A single tryptophan lay along the binding surface of our target, a helix-turn-helix protein from Alphaproteobacteria. It shared that surface with hydrophobic helix faces, proline-bearing loops and a scattering of acidic side chains.

Here is the target: MTDQDAEAVLGRIPGRLKEARQAQGLSLDAVAKLSGVSRSMVSQIERGESNPTVATLWNLTRALQVDFAGLLALDAPRRAIEVIRADQAPTITGHGRGCHITILSEPEKVGQYEVYDIRFEPDGALESEAHGPGAREHLTVLEGALAVRSGETEELLRPGDTARYAADLAHAIRDAGEGARCFLIVETP

And here is the starting minibinder, 64 residues long: SKIKKIKELLKELKKNPLVETRVKIILLLMEAGEEIVGRLFLHMQPYDPDEAIKMVNDFLDKNQ

This is the structural model for those sequences.
């Protein structure tokens, strides 16, 4: 079953790539120049004659200004109210030190608008390199105390406090007590 | 199990990062009832495949 489903998904890619190129009025040569993928490889992929790497396909999507997920046509149905039950929300514990990060935002918004519930163990910390240009974060402390650093500026936050800061600089959040919890929004233009 | 197969495909994706392998992982995640993780993996940018692979592994390990 999964192999047949994978073949169906993969079989749609050649036509979608060709449609995207033609919709923008781009020649194979133009796409090759924009993507760094050879003209012959672009042609082979559009004819379904190549099994591309993720990197190759990604470069093509950037050149064609299309969404990688859109090429695979794995659209999520929309409901008037979408509910993510607490036991279904993905939680990641391998990022940062002593951090339990629950992802609350729409998967489709990754890299644009992200919402997290983060629990910090005592001495827990989450250090981040600069996000994309103009990125900002909104952090509200729900429990405990957190220190937030953006660039060279640092502030101590207590429950109910909200910080808004530039995230296109190096930034960090660290526990300043006996463990903490916050609600974090990341916006990247 | 589906989790074992997903983990095998993640190792394969790291060695040979084909679109086919990534699609199989997404579909298996959805079949296993991990639709949100599958959608996240679908939409994560492939410019850092190690981070996406790590995220899925961390999630699967927590929910074993």
């Amino acid at each position: 079953m999964t192999d047949q489903d994978a073949e169906a998904v993969l079989g749609r890619i050649p036509g979608r790539l060709k449609e995207a190129r033609q919709a923008q009025g781009l020649s194979l040569d133009a796409v090759a120049k924009l993507s760094g993928v050879s003209r012959s490889m672009v042609s082979q992929i559009e004819r379904g004659e190549s099994n591309p790497t993720v990197a190759t396909l990604w470069n093509l999507t950037r050149a064609l200004q299309v969404d990688f997920a859109g090429l695979l046509a794995l659209d999520a149905p929309r409901r008037a109210i979408e509910v993510i039950r607490a036991d279904q929300a993905p939680t990641i514990t391998g990022h940062g030190r002593g951090c339990h990060i629950t992802i609350l935002s729409e998967p489709e918004k990754v890299g644009q608008y992200e919402v997290y519930d983060i629990r910090f163990e005592p001495d827990g910390a989450l250090e981040s390199e600069a996000h994309g240009p103009g990125a900002r974060e909104h952090l509200t402390v729900l429990e405990g105390a957190l220190a937030v650093r953006s660039g060279e500026t640092e502030e101590l936050l207590r429950p109910g406090d909200t910080a808004r800061y530039a995230a296109d600089l190096a930034h960090a959040i660290r526990d300043a007590g006996e463990g903490a919890r916050c609600f974090l929004i990341v916006e990247t233009p | 199990s589906k989790i074992k197969k997903i983990k095998e495909l993640l190792k394969e994706l790291k060695k040979n990062p084909l679109v086919e392998t990534r699609v199989k992982i997404i579909l298996l995640l959805m079949e296993a009832g991990e639709e949100i993780v599958g959608r996240l993996f679908l939409h994560m940018q492939p410019y850092d495949p190690d981070e996406a692979i790590k995220m899925v592994n961390d999630f699967l390990d927590k929910n074993q």

Every structure and binding effect here was predicted by a model, and none was measured. Each candidate made swaps in the binder that was then the running best, and those swaps were kept only if it took the lead.

## Candidate 1: L40Q and Q45A

Binder L40 rested against the target's P90, I103 and P107, while binder Q45 lay on that tryptophan, W58. With L40Q and Q45A, the candidate underperformed in silico. It had no reliable pose, so we cannot read its contacts. A polar amide may have suited the hydrophobic patch poorly, though either swap could have been responsible.

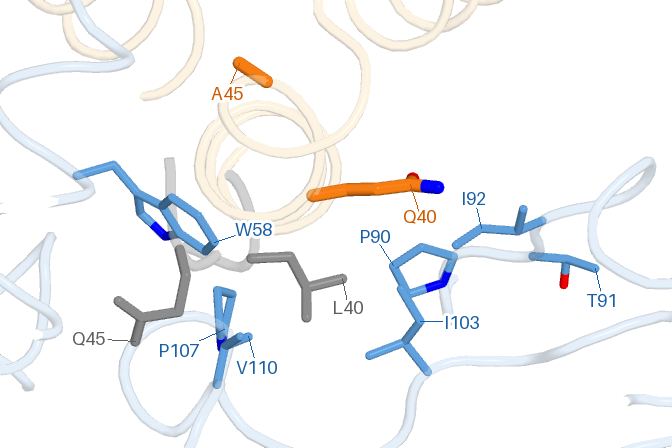
L40Q and Q45A near target W58, P90, I103 and P107, with old side chains gray, new ones orange and target residues blue. Here and below, any dashes link polar atoms that lie close in one sampled model; the text goes by what most predictions agree on, which may be fewer bonds.

## Candidate 2: L27A and H43F

L27A shortened a leucine touching target D5 and A6, and H43F replaced a histidine beside target P107 and E108. This was a poorer predicted binder, again without a trustworthy pose. Lost packing or a less polar neighbor for E108 might explain it.

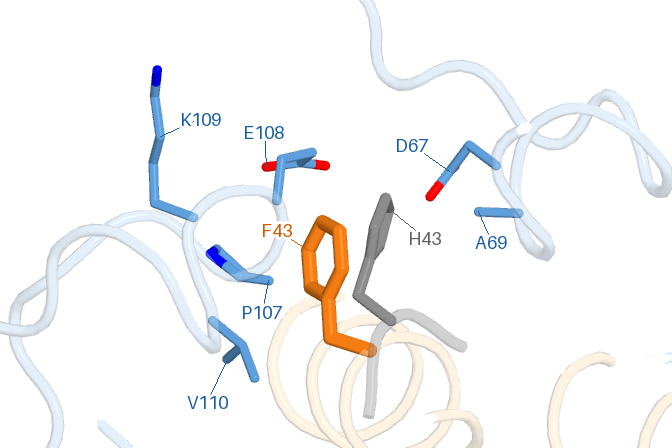
H43F laid onto the earlier design's pose, near target P107, E108 and V110.

## Candidate 3: E20Q and R22M

Binder E20 touched target L10 and hydrogen-bonded to N51, while binder R22 leaned on target V54. Together, E20Q and R22M were predicted to boost binding greatly, giving a new running best. Q20 kept those contacts and also packed against N51, and M22 reached target F68 as well as V54. Uncharged side chains probably suited this largely hydrophobic surface, although neither swap was tested alone.

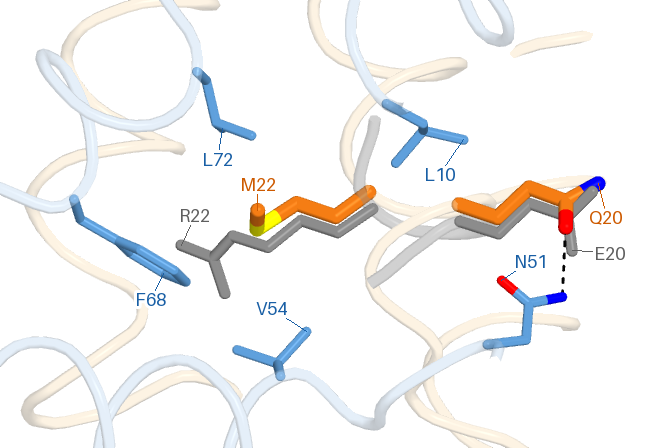
E20Q and R22M beside target L10, N51, V54 and F68.

## Candidate 4: V19Y and E34F

V19Y enlarged a valine that sat against target P52, V54 and L57, and E34F changed a loop residue with no stable partner. The pair outperformed the running best in silico and was carried forward. Y19 preserved the valine's backbone hydrogen bond to P52 and extended to target I13 and N51, while F34 found no lasting contact. Fuller packing by the tyrosine seems the likelier cause, but the swaps came together.

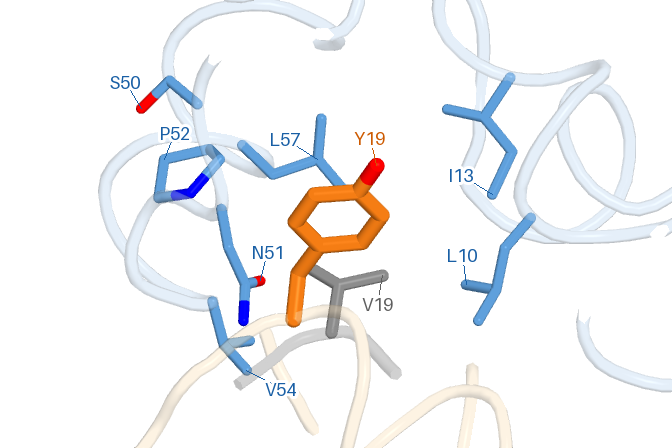
V19Y among target I13, N51, P52, V54 and L57.

## Candidate 5: L18I

Next door, binder L18 lay across target N51 and T53. Swapping in its isomer, L18I, was predicted to diminish binding. Isoleucine only grazed that loop, and binder Y19 lost its packing on N51. Branching closer to the backbone may have spoiled the fit.

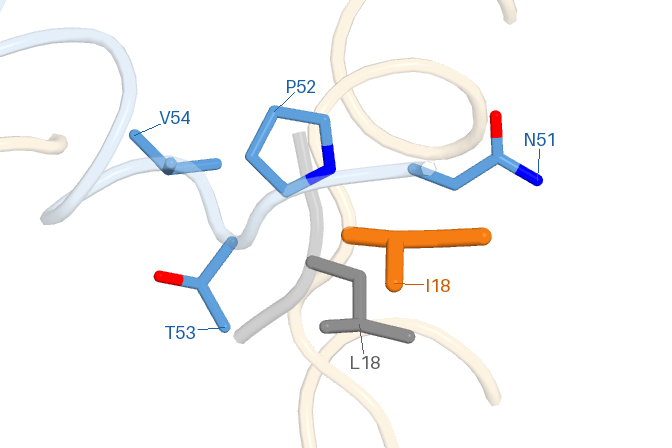
L18I beside target N51, P52, T53 and V54.

## Candidate 6: P17V

Binder P17 shared a backbone hydrogen bond with target V54. The P17V candidate was predicted to bind more weakly. Valine kept that bond and even added packing on V54, so the local contacts offered no explanation. Perhaps proline's rigidity had helped shape the loop.

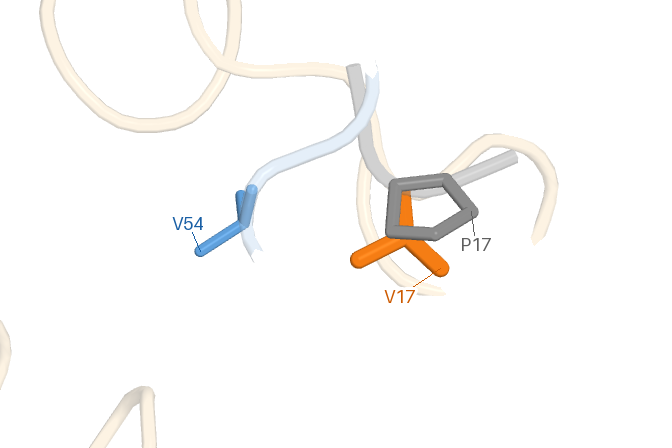
P17V next to target V54.

## Candidate 7: L13Y and Y19H

L13Y replaced a leucine that brushed target V54, and Y19H shrank the ring reaching target I13. The result was a poorer predicted binder. Y13 settled on V54 and H19 added hydrogen bonds to target N51 and P52, but the I13 contact disappeared. Hydrophobic reach may have mattered more than extra polar bonds, though Y13 could also have contributed.

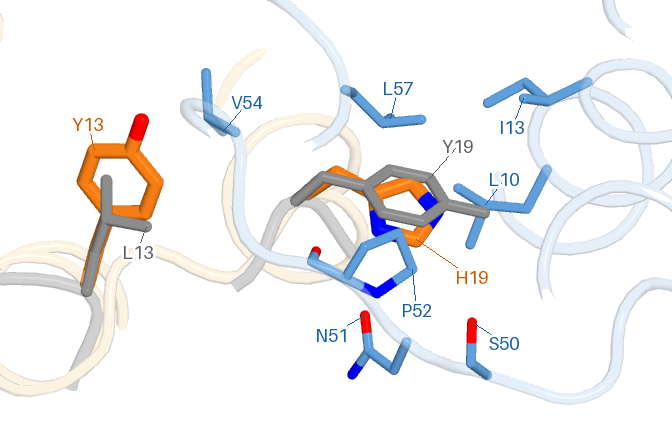
Y19H and L13Y near target I13, N51, P52 and V54.

## Candidate 8: L40W and Y47G

L40W put a large ring where leucine met target P90, I103 and P107, while Y47G removed one lying on target V110 and G111. Predicted binding was essentially unchanged, and neither swap was kept. W40 added target E106 and V110, whereas G47 held no steady contact. A gain and a loss may have cancelled, or both swaps may have mattered little.

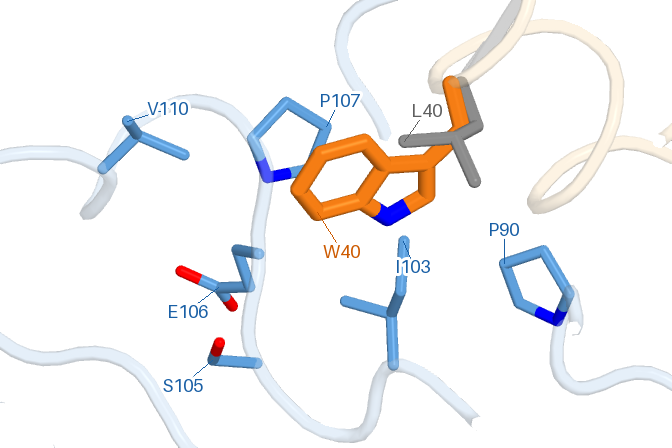
L40W among target P90, I103, E106, P107 and V110.

## Candidate 9: L42E and M44I

Binder L42 nestled against target F68 and A69, and binder M44 skimmed target V110. With L42E and M44I, the candidate underperformed badly in silico. The pose shifted, E42 scarcely reached the leucine's partners, and I44 had no regular contact. The likeliest problem was a carboxylate, which prefers water, facing a hydrophobic patch.

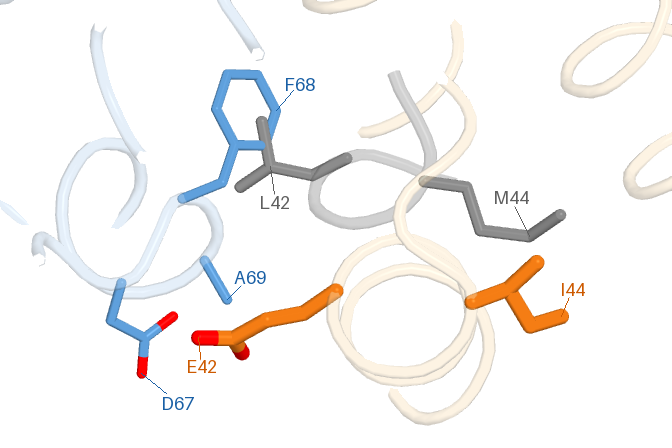
L42E and M44I with target D67, F68 and A69, the old binder laid onto the new pose.

## Candidate 10: L27Y

By now, binder L27 touched target M1, A6 and V9. L27Y left predicted binding about level and was not retained. Tyrosine gave up M1 but reached target D5 and L74 and hydrogen-bonded to the backbone of L72. Binder E31 lost its bond to M1, so this may have been an even trade.

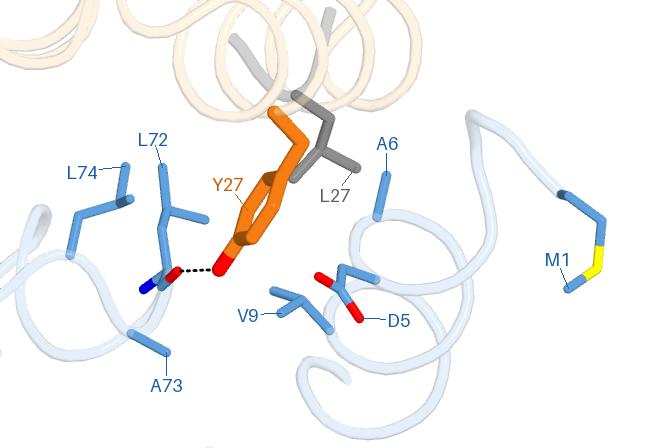
L27Y near target M1, A6, V9, L72 and L74.

## Candidate 11: V23M

Binder V23 fitted against target L10 and L72. V23M was predicted to diminish binding sharply. Methionine touched those same residues, so the contacts did not explain the drop. A long, flexible chain may have been costly to fit where compact valine sufficed.

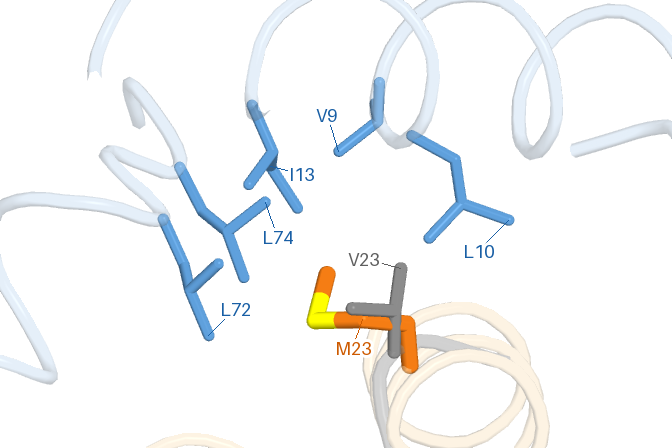
V23M among target V9, L10, I13 and L72.

## Candidate 12: R39H and P46V

Binder R39 formed salt bridges with target E82 and E108, and binder P46 sat on target W58. R39H with P46V made a far poorer predicted binder. H39 hydrogen-bonded to E108 and the backbone of target L74, but the salt bridges were gone, while V46 still met W58. Lost charge pairing is a plausible cause, though replacing proline could also have altered the helix.

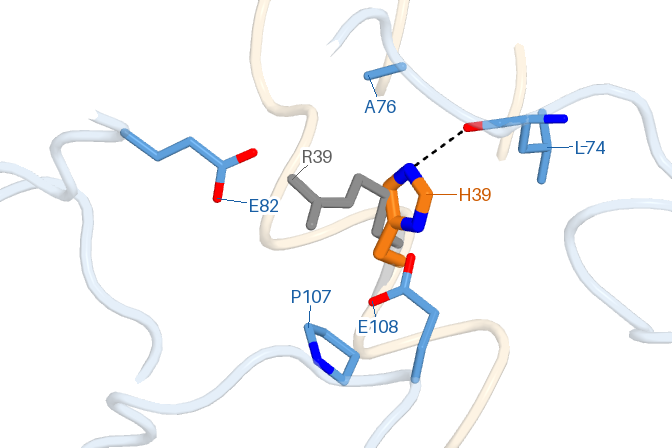
R39H near target L74, E82, P107 and E108.

## Candidate 13: I36Y

In the running best, binder I36 packed only against target P90. The I36Y candidate was predicted to bind more tightly and took the lead. Tyrosine spread across target I84, A89, P90 and P107 and hydrogen-bonded to the backbone of I103, L104 and S105. This swap came alone, so it earned the credit, probably by combining a broad ring with a hydroxyl that could reach the backbone.

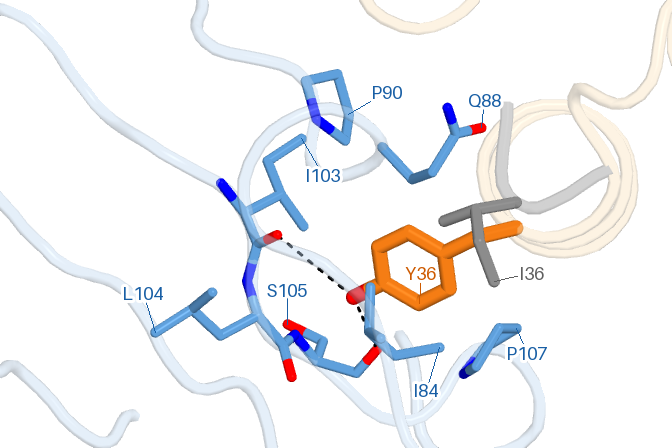
I36Y among target I84, P90, I103, L104, S105 and P107.

## Candidate 14: D58P and K62L

Binder D58 lightly touched target T91 through T93, and binder K62 grazed T91. After D58P and K62L, the design was predicted to bind far more weakly. P58 made no stable contact, L62 made only glancing ones, and binder Y36 lost target I84 and A89. Proline may have distorted the binder's last helix, with effects beyond its own position.

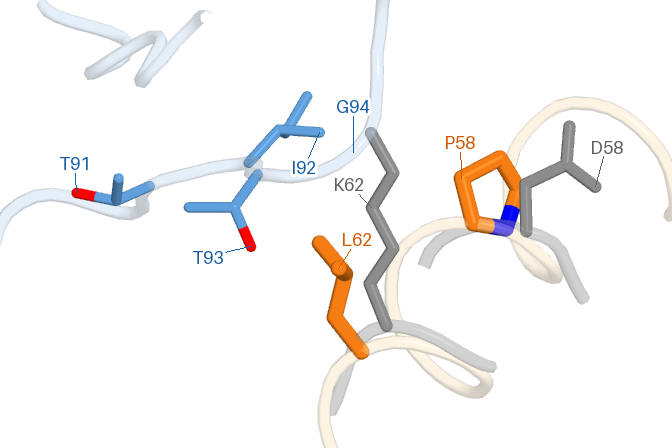
K62L and D58P near target T91, I92 and T93, the old binder laid onto the new pose.

## Candidate 15: F59L

Binder F59 lay on target Q88 and P90. F59L performed much like the running best in silico and was set aside. Leucine had no consistent target contact, which suggests that the ring's packing was dispensable.

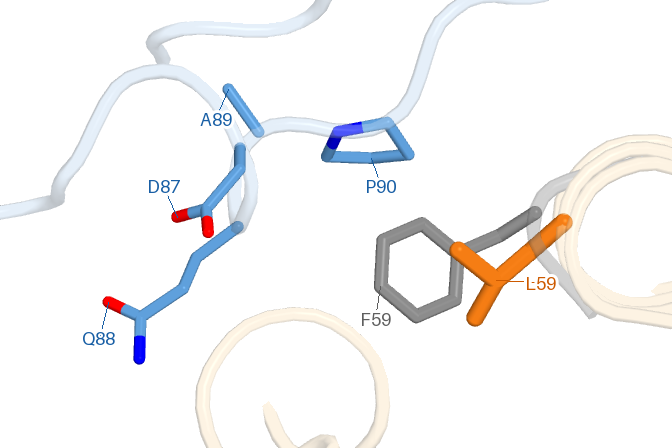
F59L beside target Q88, A89 and P90.

## Candidate 16: F34L and K62Q

F34L and K62Q changed residues that only brushed target Q88 and T91, respectively. Predicted binding held steady, and the running best stayed. L34 had no firm partner, while Q62 hydrogen-bonded to the backbone of T91. At the rim, such a bond may merely have replaced one with water.

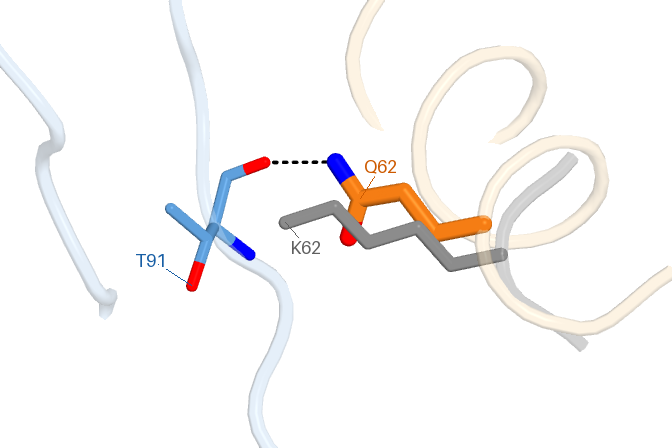
K62Q next to target T91.

## The overall best

Candidate 13 finished on top, a far better predicted binder than the start, with a confidently modelled interface. It carried V19Y, E20Q, R22M, E34F and I36Y.

Its sequence was: SKIKKIKELLKELKKNPLYQTMVKIILLLMEAGFEYVGRLFLHMQPYDPDEAIKMVNDFLDKNQ

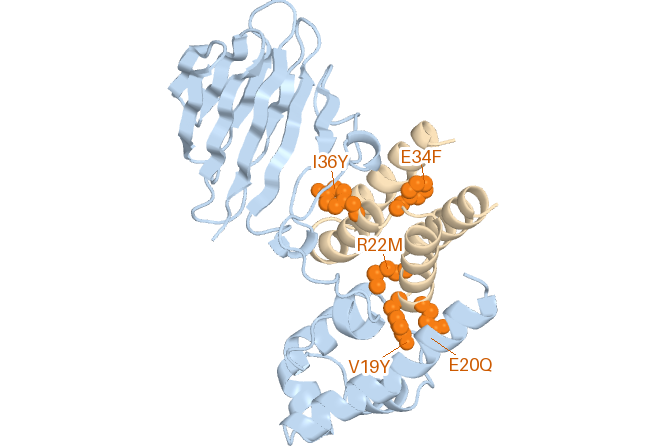
The whole final complex, with the target pale blue, the binder pale orange and side chains that differ from the start as orange spheres.

So what did this target want? Around its N51 loop and the neighboring helices, the predictions favored binder P17 and L18, a far-reaching aromatic at 19, uncharged Q20 and M22, and a compact hydrophobic residue at 23. On the binder's third helix, they favored tyrosine at 36 for packing and backbone hydrogen bonds. Paired swaps also pointed toward a positive charge at 39, facing target E108, and hydrophobic side chains at 40 and 42. Binder positions 34, 59 and 62 looked more forgiving, and 27 accepted leucine or tyrosine.

The predictions argued against valine at binder position 17, isoleucine at 18 and especially methionine at 23. With less certainty, because those swaps had companions, they also discouraged histidine at 19 or 39, polar residues at 40 or 42, and proline within the last helix.